# Nanobody design review: an ArsR-type helix-turn-helix target

Target, an HTH arsR-type domain-containing protein from Planococcaceae: MDYIALEQYLKGIGDQNRLRILTYLMHESLCVCELTELLDMTQPAISQHMRKLKTADIVSEEKRGRWTIWSLNVRHPQYPVLIHLLSLLPAPARTVEDLIIEGKKVMCEE

Starting nanobody (VHH), 113 residues: DVQLVESGGGLVQPGGSLRLSCAASESTFRRYGIAWYRQGPGEQRELVAVILRNGYGDYADSVKGRFTISRDNAKNMVYLLMSNLRPEDTAVYYCNRVDRGPWGQGTQVTVSS

Computed backbone of the complex, before any changes:
Amino acid sequence: MDYIALEQYLKGIGDQNRLRILTYLMHESLCVCELTELLDMTQPAISQHMRKLKTADIVSEEKRGRWTIWSLNVRHPQYPVLIHLLSLLPAPARTVEDLIIEGKKVMCEE
Amino acid sequence: DVQLVESGGGLVQPGGSLRLSCAASESTFRRYGIAWYRQGPGEQRELVAVILRNGYGDYADSVKGRFTISRDNAKNMVYLLMSNLRPEDTAVYYCNRVDRGPWGQGTQVTVSS
Repeated sequence: MDYIALEQYLKGIGDQNRLRILTYLMHESLCVCELTELLDMTQPAISQHMRKLKTADIVSEEKRGRWTIWSLNVRHPQYPVLIHLLSLLPAPARTVEDLIIEGKKVMCEE
Repeated sequence: DVQLVESGGGLVQPGGSLRLSCAASESTFRRYGIAWYRQGPGEQRELVAVILRNGYGDYADSVKGRFTISRDNAKNMVYLLMSNLRPEDTAVYYCNRVDRGPWGQGTQVTVSS
């Protein structure tokens, strides 16, 4: 990795809301609808952040039927560094399981 | 802290199979993504596979299609089924939470004829 590549990576993660998204993806793969509920952000804002993260190769998408499931890109050379940085941040307050228990919208079924 | 214990390693011939186990002492284990890593002789530890708490698995390119990661949250277990083993898979295998050390002692896998 050279200086230019590292700069692009750091710019990709260097946003408060993208860091919040990434902490949720550390232990759970999620669709945009689930992220909107977990983070109290609008769906368009989440989608824009996911596109920026994808462009920087920080996240991976997987199609499950008609849904897009997002996860961290574990094959990225800097994935261990990302995990270390995220582990310094407060743990996510809730998971998808917590949303289901609270009677909130169930996402990304089937 | 939750301690994770690796087991299931051994000596196997090329083309053979092994199933590694990762056991946790506490139920909070199921809140975490779990990863398997390996370290060959004189090599740095490398990621092998990850399984997230909702069952999604992903793999390093070197093992994709040959290894399968799975979890049983009721038993606080994560498994790595290794198929079509090659001499290059010889290493000490470790499991851990994706977000933590410390490392356990690992389990040795040796692929040799």

The site centres on the target's Met26, His27, Glu28 and Ser29, where a helix ends in a loop, and extends to Val74, Arg75 and Tyr79. The nanobody meets it with all three CDRs and part of its framework. Numbering is sequential along each chain, with no antibody scheme applied.

All structures and outcomes here are computed predictions, and none has been measured. Each variant is made from, and compared with, the working design, meaning the best so far.

## 1. Y56L

Y56L underperforms the starting design in silico and is dropped. The binder's Tyr56, in CDR2, rests against target Ser29. The leucine variant has no reliable pose, but the result suggests that a branched aliphatic chain is a poor substitute for the flat ring.

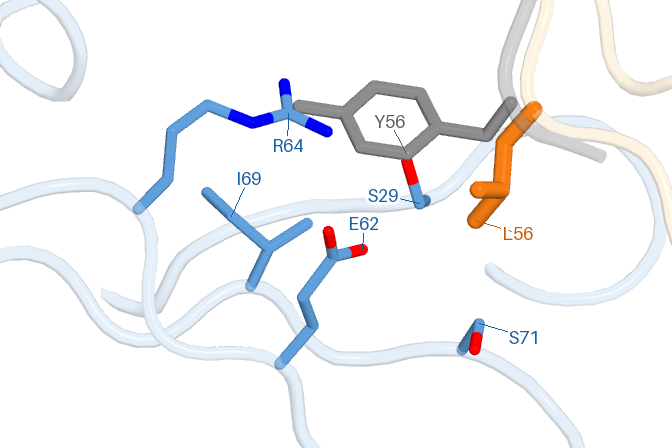
Y56L near target Ser29, Glu62, Arg64 and Ser71, with the old side chain gray, the new one orange and target residues blue. Each close-up shows one of several predicted models, with close polar atoms joined by dashes; the text counts only contacts that most of the models share.

## 2. G33R/Y56L

G33R/Y56L scores far below the starting design. Gly33, in CDR1, hydrogen bonds through its backbone to target His27, and Tyr56 lies against target Ser29. The variant cannot be placed with confidence. Since Y56L alone costs less, arginine probably adds harm, perhaps by crowding a close backbone approach.

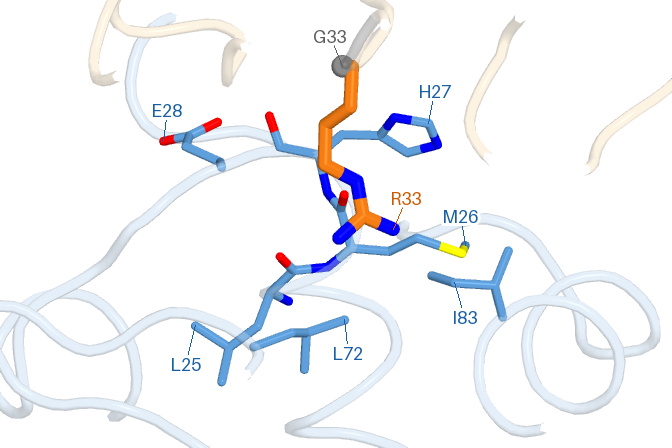
G33R overlaid on the earlier design's pose, near target Met26, His27 and Glu28.

## 3. V50F

V50F is predicted to diminish binding sharply. Val50, in CDR2, makes a compact hydrophobic contact with target Val74. Phenylalanine is also hydrophobic but much larger, so lack of room is a plausible cause, although no dependable pose confirms it.

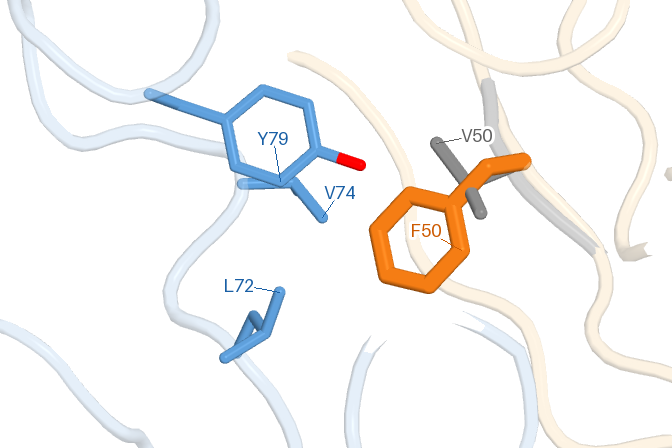
V50F overlaid on the earlier design's pose, near target Leu72, Val74 and Tyr79.

## 4. Y56I

Y56I is expected to be a much weaker binder. Like leucine, isoleucine removes the aromatic ring that meets target Ser29, and the binding mode is again uncertain. Branching next to the backbone may make it an even more awkward fit.

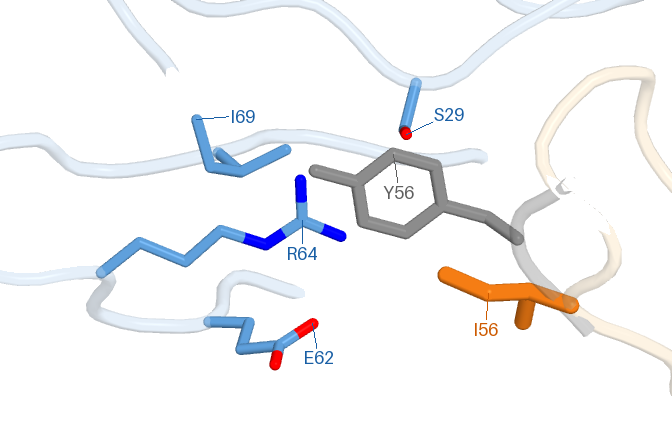
Y56I near target Ser29, Glu62, Arg64 and Ile69.

## 5. V98I

V98I outperforms the starting design in silico and becomes the working design. Val98, in CDR3, sits against target Met26 and His27, whereas Ile98 reaches target Ile83. The binder's Asp99 loses its hydrogen bond to His27. The longer side chain's contact with a hydrophobic helix residue appears to outweigh that loss.

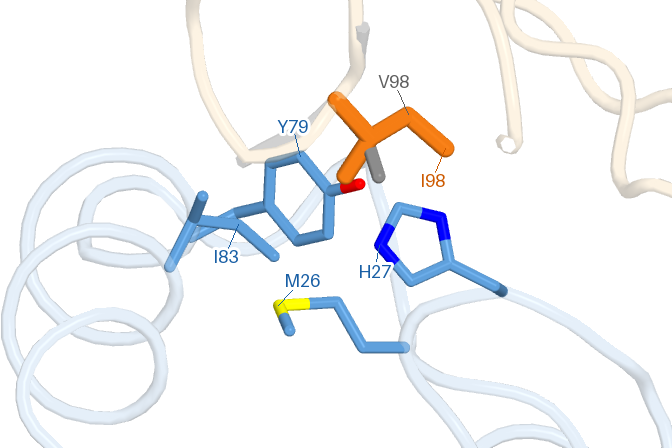
V98I among target Met26, His27, Tyr79 and Ile83.

## 6. Y56K

Y56K scores below the working design and is not kept. In that design, Tyr56 contacts target Ser29 and Ser71 and hydrogen bonds to the latter. Lysine only grazes these serines and target Glu62, forming no salt bridge. The binder's Asn54 also loses its contact with target Glu28 and its bond to the Ser29 backbone, so the ring may help hold CDR2 in place.

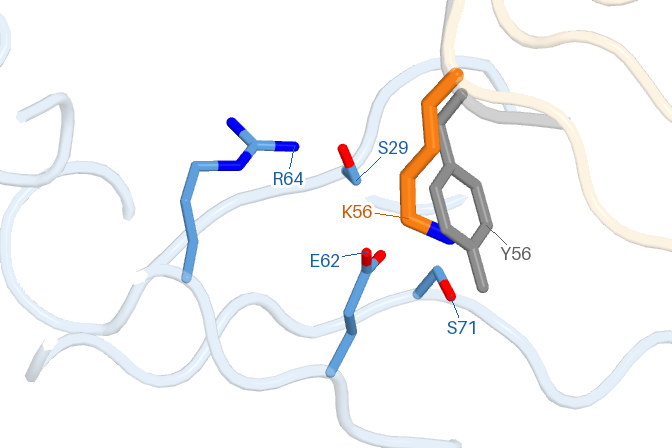
Y56K near target Ser29, Glu62, Arg64 and Ser71.

## 7. R53L

With R53L, predicted binding falls steeply. Arg53, in CDR2, forms a backbone-to-backbone hydrogen bond with target His27, lies against His27, Glu28 and Thr95, and makes a salt bridge with Glu28. Leucine cannot supply that charge pairing, which may matter in this sequence, but the pose is too uncertain to establish the cause.

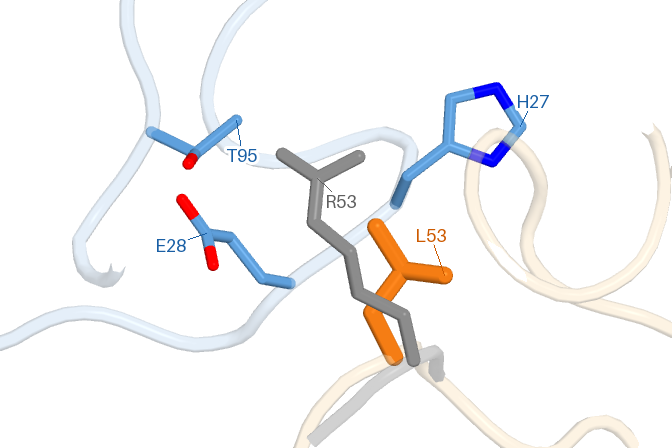
R53L overlaid on the earlier design's pose, near target His27, Glu28 and Thr95.

## 8. Y32N

Y32N underperforms by a wide margin in silico. The ring of Tyr32, in CDR1, sits against target His27. Asparagine is smaller and more polar, and probably covers the histidine less well. No trustworthy pose emerges.

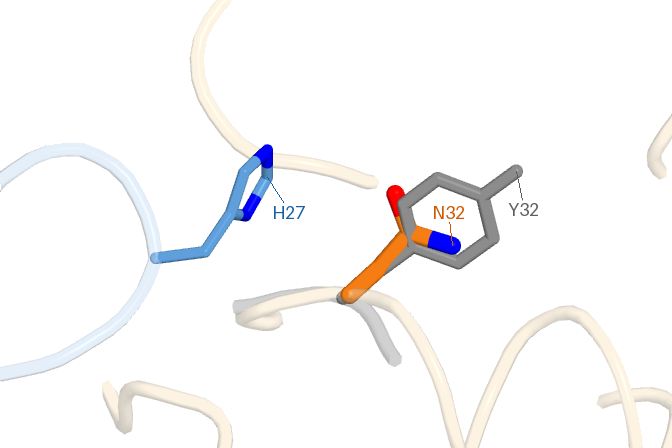
Y32N overlaid on the earlier design's pose, beside target His27.

## 9. N54D/R100Q

N54D/R100Q is predicted to boost binding, and both edits join V98I in the working design. In CDR2, Asp54 keeps what Asn54 had: contact with target Glu28 and hydrogen bonds to the side chain and backbone of Ser29. In CDR3, Arg100 only brushes target Pro80, and Gln100 only brushes target His84. The binder's Tyr56 loses its hydrogen bond to target Ser71.

These contacts do not explain the gain. Both edits make the binder more negative, which may help, but neither can be credited alone.

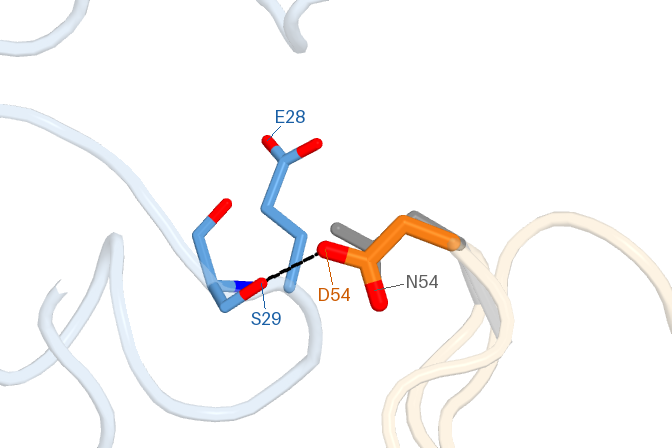
N54D beside target Glu28 and Ser29.

## 10. D54N/Y59S

D54N/Y59S scores far below the working design. Restoring Asn54 preserves the contacts with target Glu28 and Ser29. Tyr59, in CDR2, has a backbone hydrogen bond to target Arg75, while Ser59 scarcely meets Val74 or Arg75. New contacts, from the binder's Val50 to target Tyr79 and its Lys64 to target Arg75, do not compensate. The lost bond is a likely contributor, though this pair cannot separate the edits.

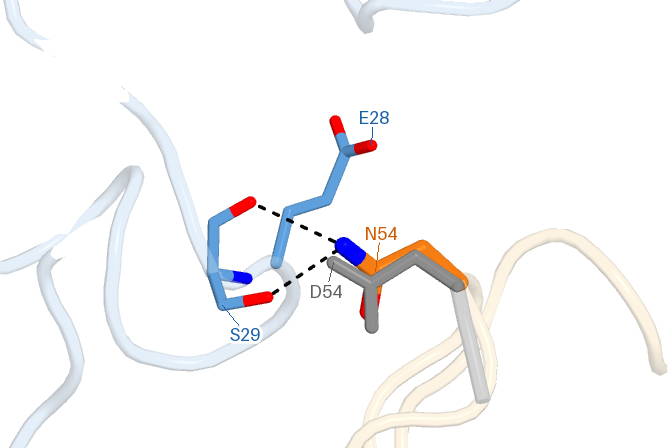
D54N beside target Glu28 and Ser29.

## 11. Y56T/D58G

For Y56T/D58G, the prediction is much weaker binding. Thr56 hardly reaches target Ser29, where Tyr56 lay against both Ser29 and Ser71. Gly58 gives up the salt bridge from Asp58 to target Arg75 and most of its contact with Val74.

Other parts of CDR2 loosen too: Asp54 loses target Glu28 and its bond to the Ser29 backbone, and Tyr59 loses its bond to Arg75. The binder's Leu47, Val50 and Ile98 gain contacts with target Pro80, Tyr79 and Met26, respectively, but these seem a poor exchange. Either edit could drive the decline.

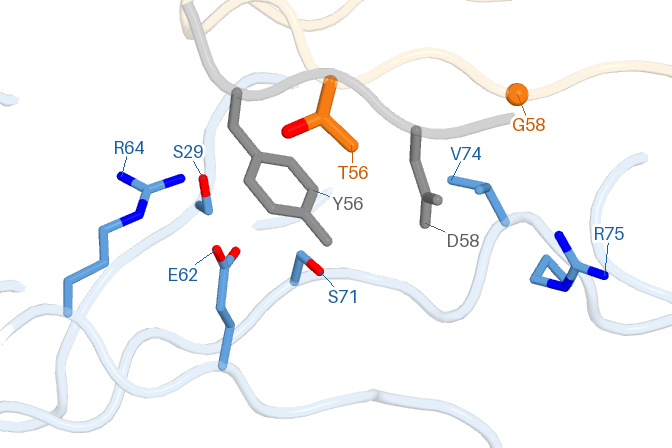
Y56T and D58G near target Ser29, Ser71, Val74 and Arg75.

## 12. Y59S

Y59S alone scores far below the working design, so it could by itself account for variant 10. The backbone bond to target Arg75 disappears again. Farther away, the binder's Tyr32 and Gly33 lose their hold on target His27, and Asp99 leaves target Met26.

The gains, a salt bridge from binder Asp61 to Arg75 and contacts of Val50 with target Tyr79 and Ile98 with Met26, fall short. Serine has the same backbone atoms as tyrosine, so the ring presumably helps position that backbone.

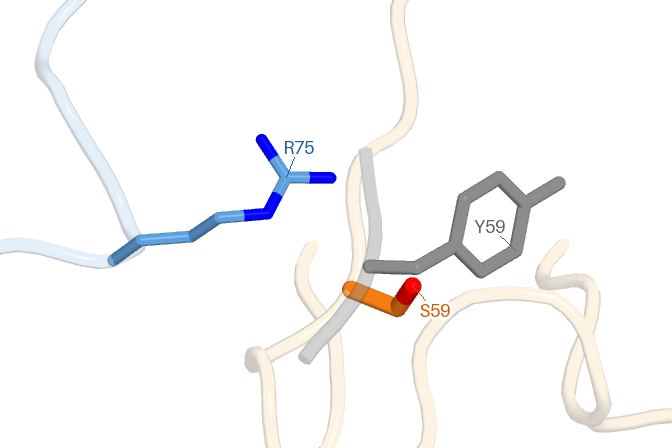
Y59S beside target Arg75.

## 13. G33L/L52N

G33L/L52N is predicted to diminish binding greatly, and its pose is unresolved. Leu33 adds bulk where the glycine backbone bonds to target His27. Asn52 puts a polar amide in place of the CDR2 leucine that spans target His27, Glu28 and Ser29. Crowding, lost packing or both could be responsible.

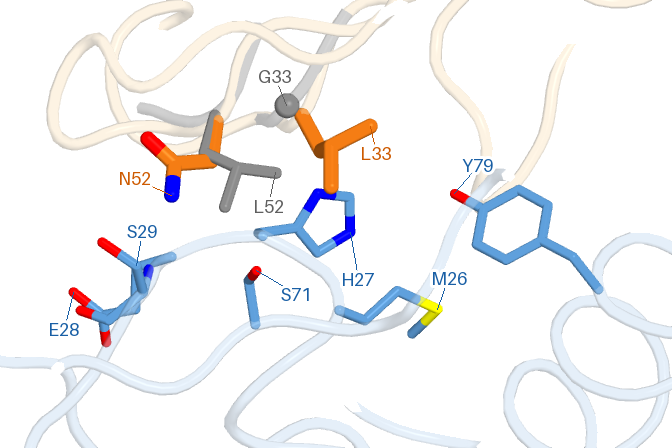
G33L and L52N overlaid on the earlier design's pose, near target Met26, His27, Glu28 and Ser29.

## 14. R53L

R53L, now made in the design carrying N54D/R100Q, outperforms it in silico and is carried forward. Leu53 retains the backbone bond to target His27 and the packing against His27, Glu28 and Thr95, giving up the salt bridge. The binder's Arg31 gains a hydrogen bond to the backbone of target Pro92. Its Asp54 shifts its packing from Glu28 to Ser29, and its Ile98 moves from target Ile83 to Met26.

The salt bridge is therefore dispensable here. Only N54D/R100Q distinguishes this sequence from variant 7, so that pair may steady the pose enough for leucine to pay off, though the contacts do not show how.

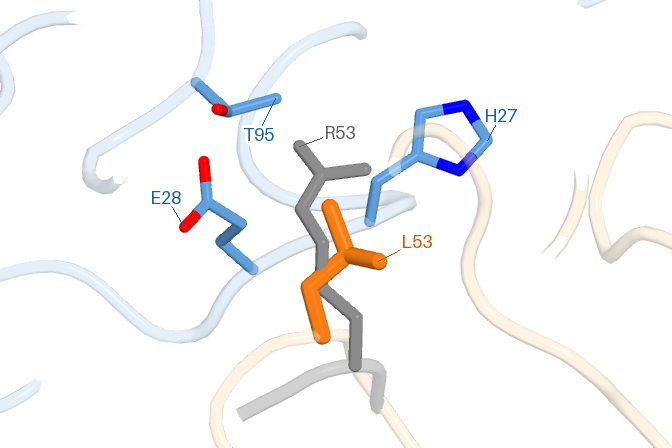
R53L beside target His27, Glu28 and Thr95.

## 15. D54W/D99L

D54W/D99L is expected to be a far weaker binder, with no convincing pose. In the working design, Asp54 hydrogen bonds to target Ser29 and forms a salt bridge with target Arg64. Asp99, in CDR3, contacts target Met26 and His27 and bonds through its backbone to Ser87. Hydrophobic replacements probably suit these partly polar surroundings badly, but their separate effects are unknown.

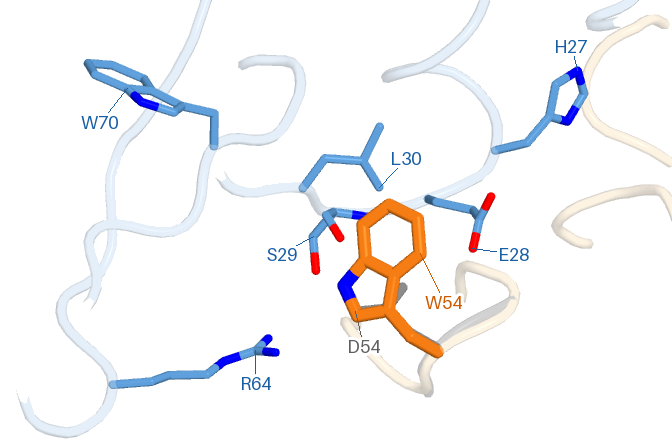
D54W overlaid on the earlier design's pose, near target Glu28, Ser29 and Arg64.

## 16. G33H/L52T

G33H/L52T scores far below the working design and cannot be placed reliably. Histidine puts a ring where Gly33 approaches target His27, while threonine offers less hydrophobic surface than Leu52 to target His27, Glu28 and Ser29. As with G33L/L52N, either edit or both may disturb the fit against this loop.

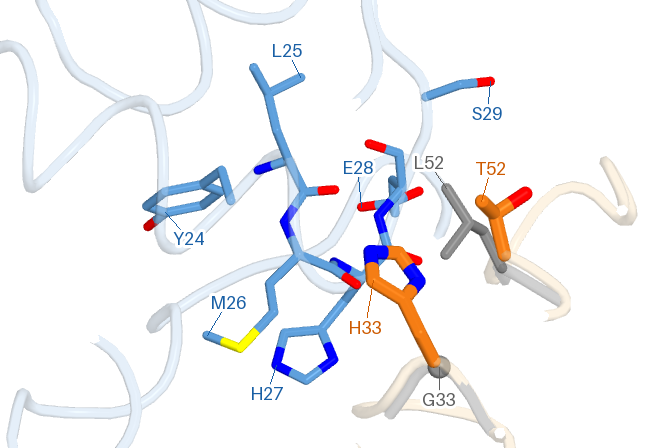
G33H and L52T overlaid on the earlier design's pose, near target Met26, His27, Glu28 and Ser29.

## The resulting design

The best design overall is variant 14: DVQLVESGGGLVQPGGSLRLSCAASESTFRRYGIAWYRQGPGEQRELVAVILLDGYGDYADSVKGRFTISRDNAKNMVYLLMSNLRPEDTAVYYCNRIDQGPWGQGTQVTVSS

It carries R53L/N54D/V98I/R100Q, scores far above the starting nanobody in silico and has a confidently predicted interface.

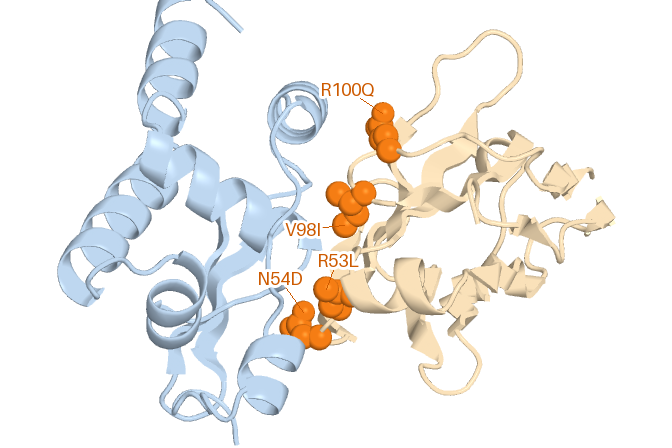
The whole final complex, with the target pale blue, the binder pale orange and side chains that differ from the start as orange spheres.

## What this target wants from a binder

The predictions favor a close fit around target His27, with aromatic Tyr32, tiny Gly33, hydrophobic Leu52 and the backbone of residue 53. The evidence for Gly33 and Leu52 comes only from paired edits. Leucine is preferred at 53 with Asp54 and Gln100 present, and arginine without them.

Along the rest of CDR2, they favor a small polar side chain at 54 for target Ser29, compact Val50 against target Val74, and tyrosines at 56 and 59. Acidic Asp58 complements target Arg75, though it was never changed alone. In CDR3, isoleucine is preferred to valine at 98, near target Met26 and Ile83.

The edits to avoid, on these predictions, are those that add bulk at 33 or 50, remove the rings at 32, 56 or 59, or replace Asp54 and Asp99 together with hydrophobic residues. New contacts elsewhere are not predicted to make up for losing the backbone bond to target Arg75.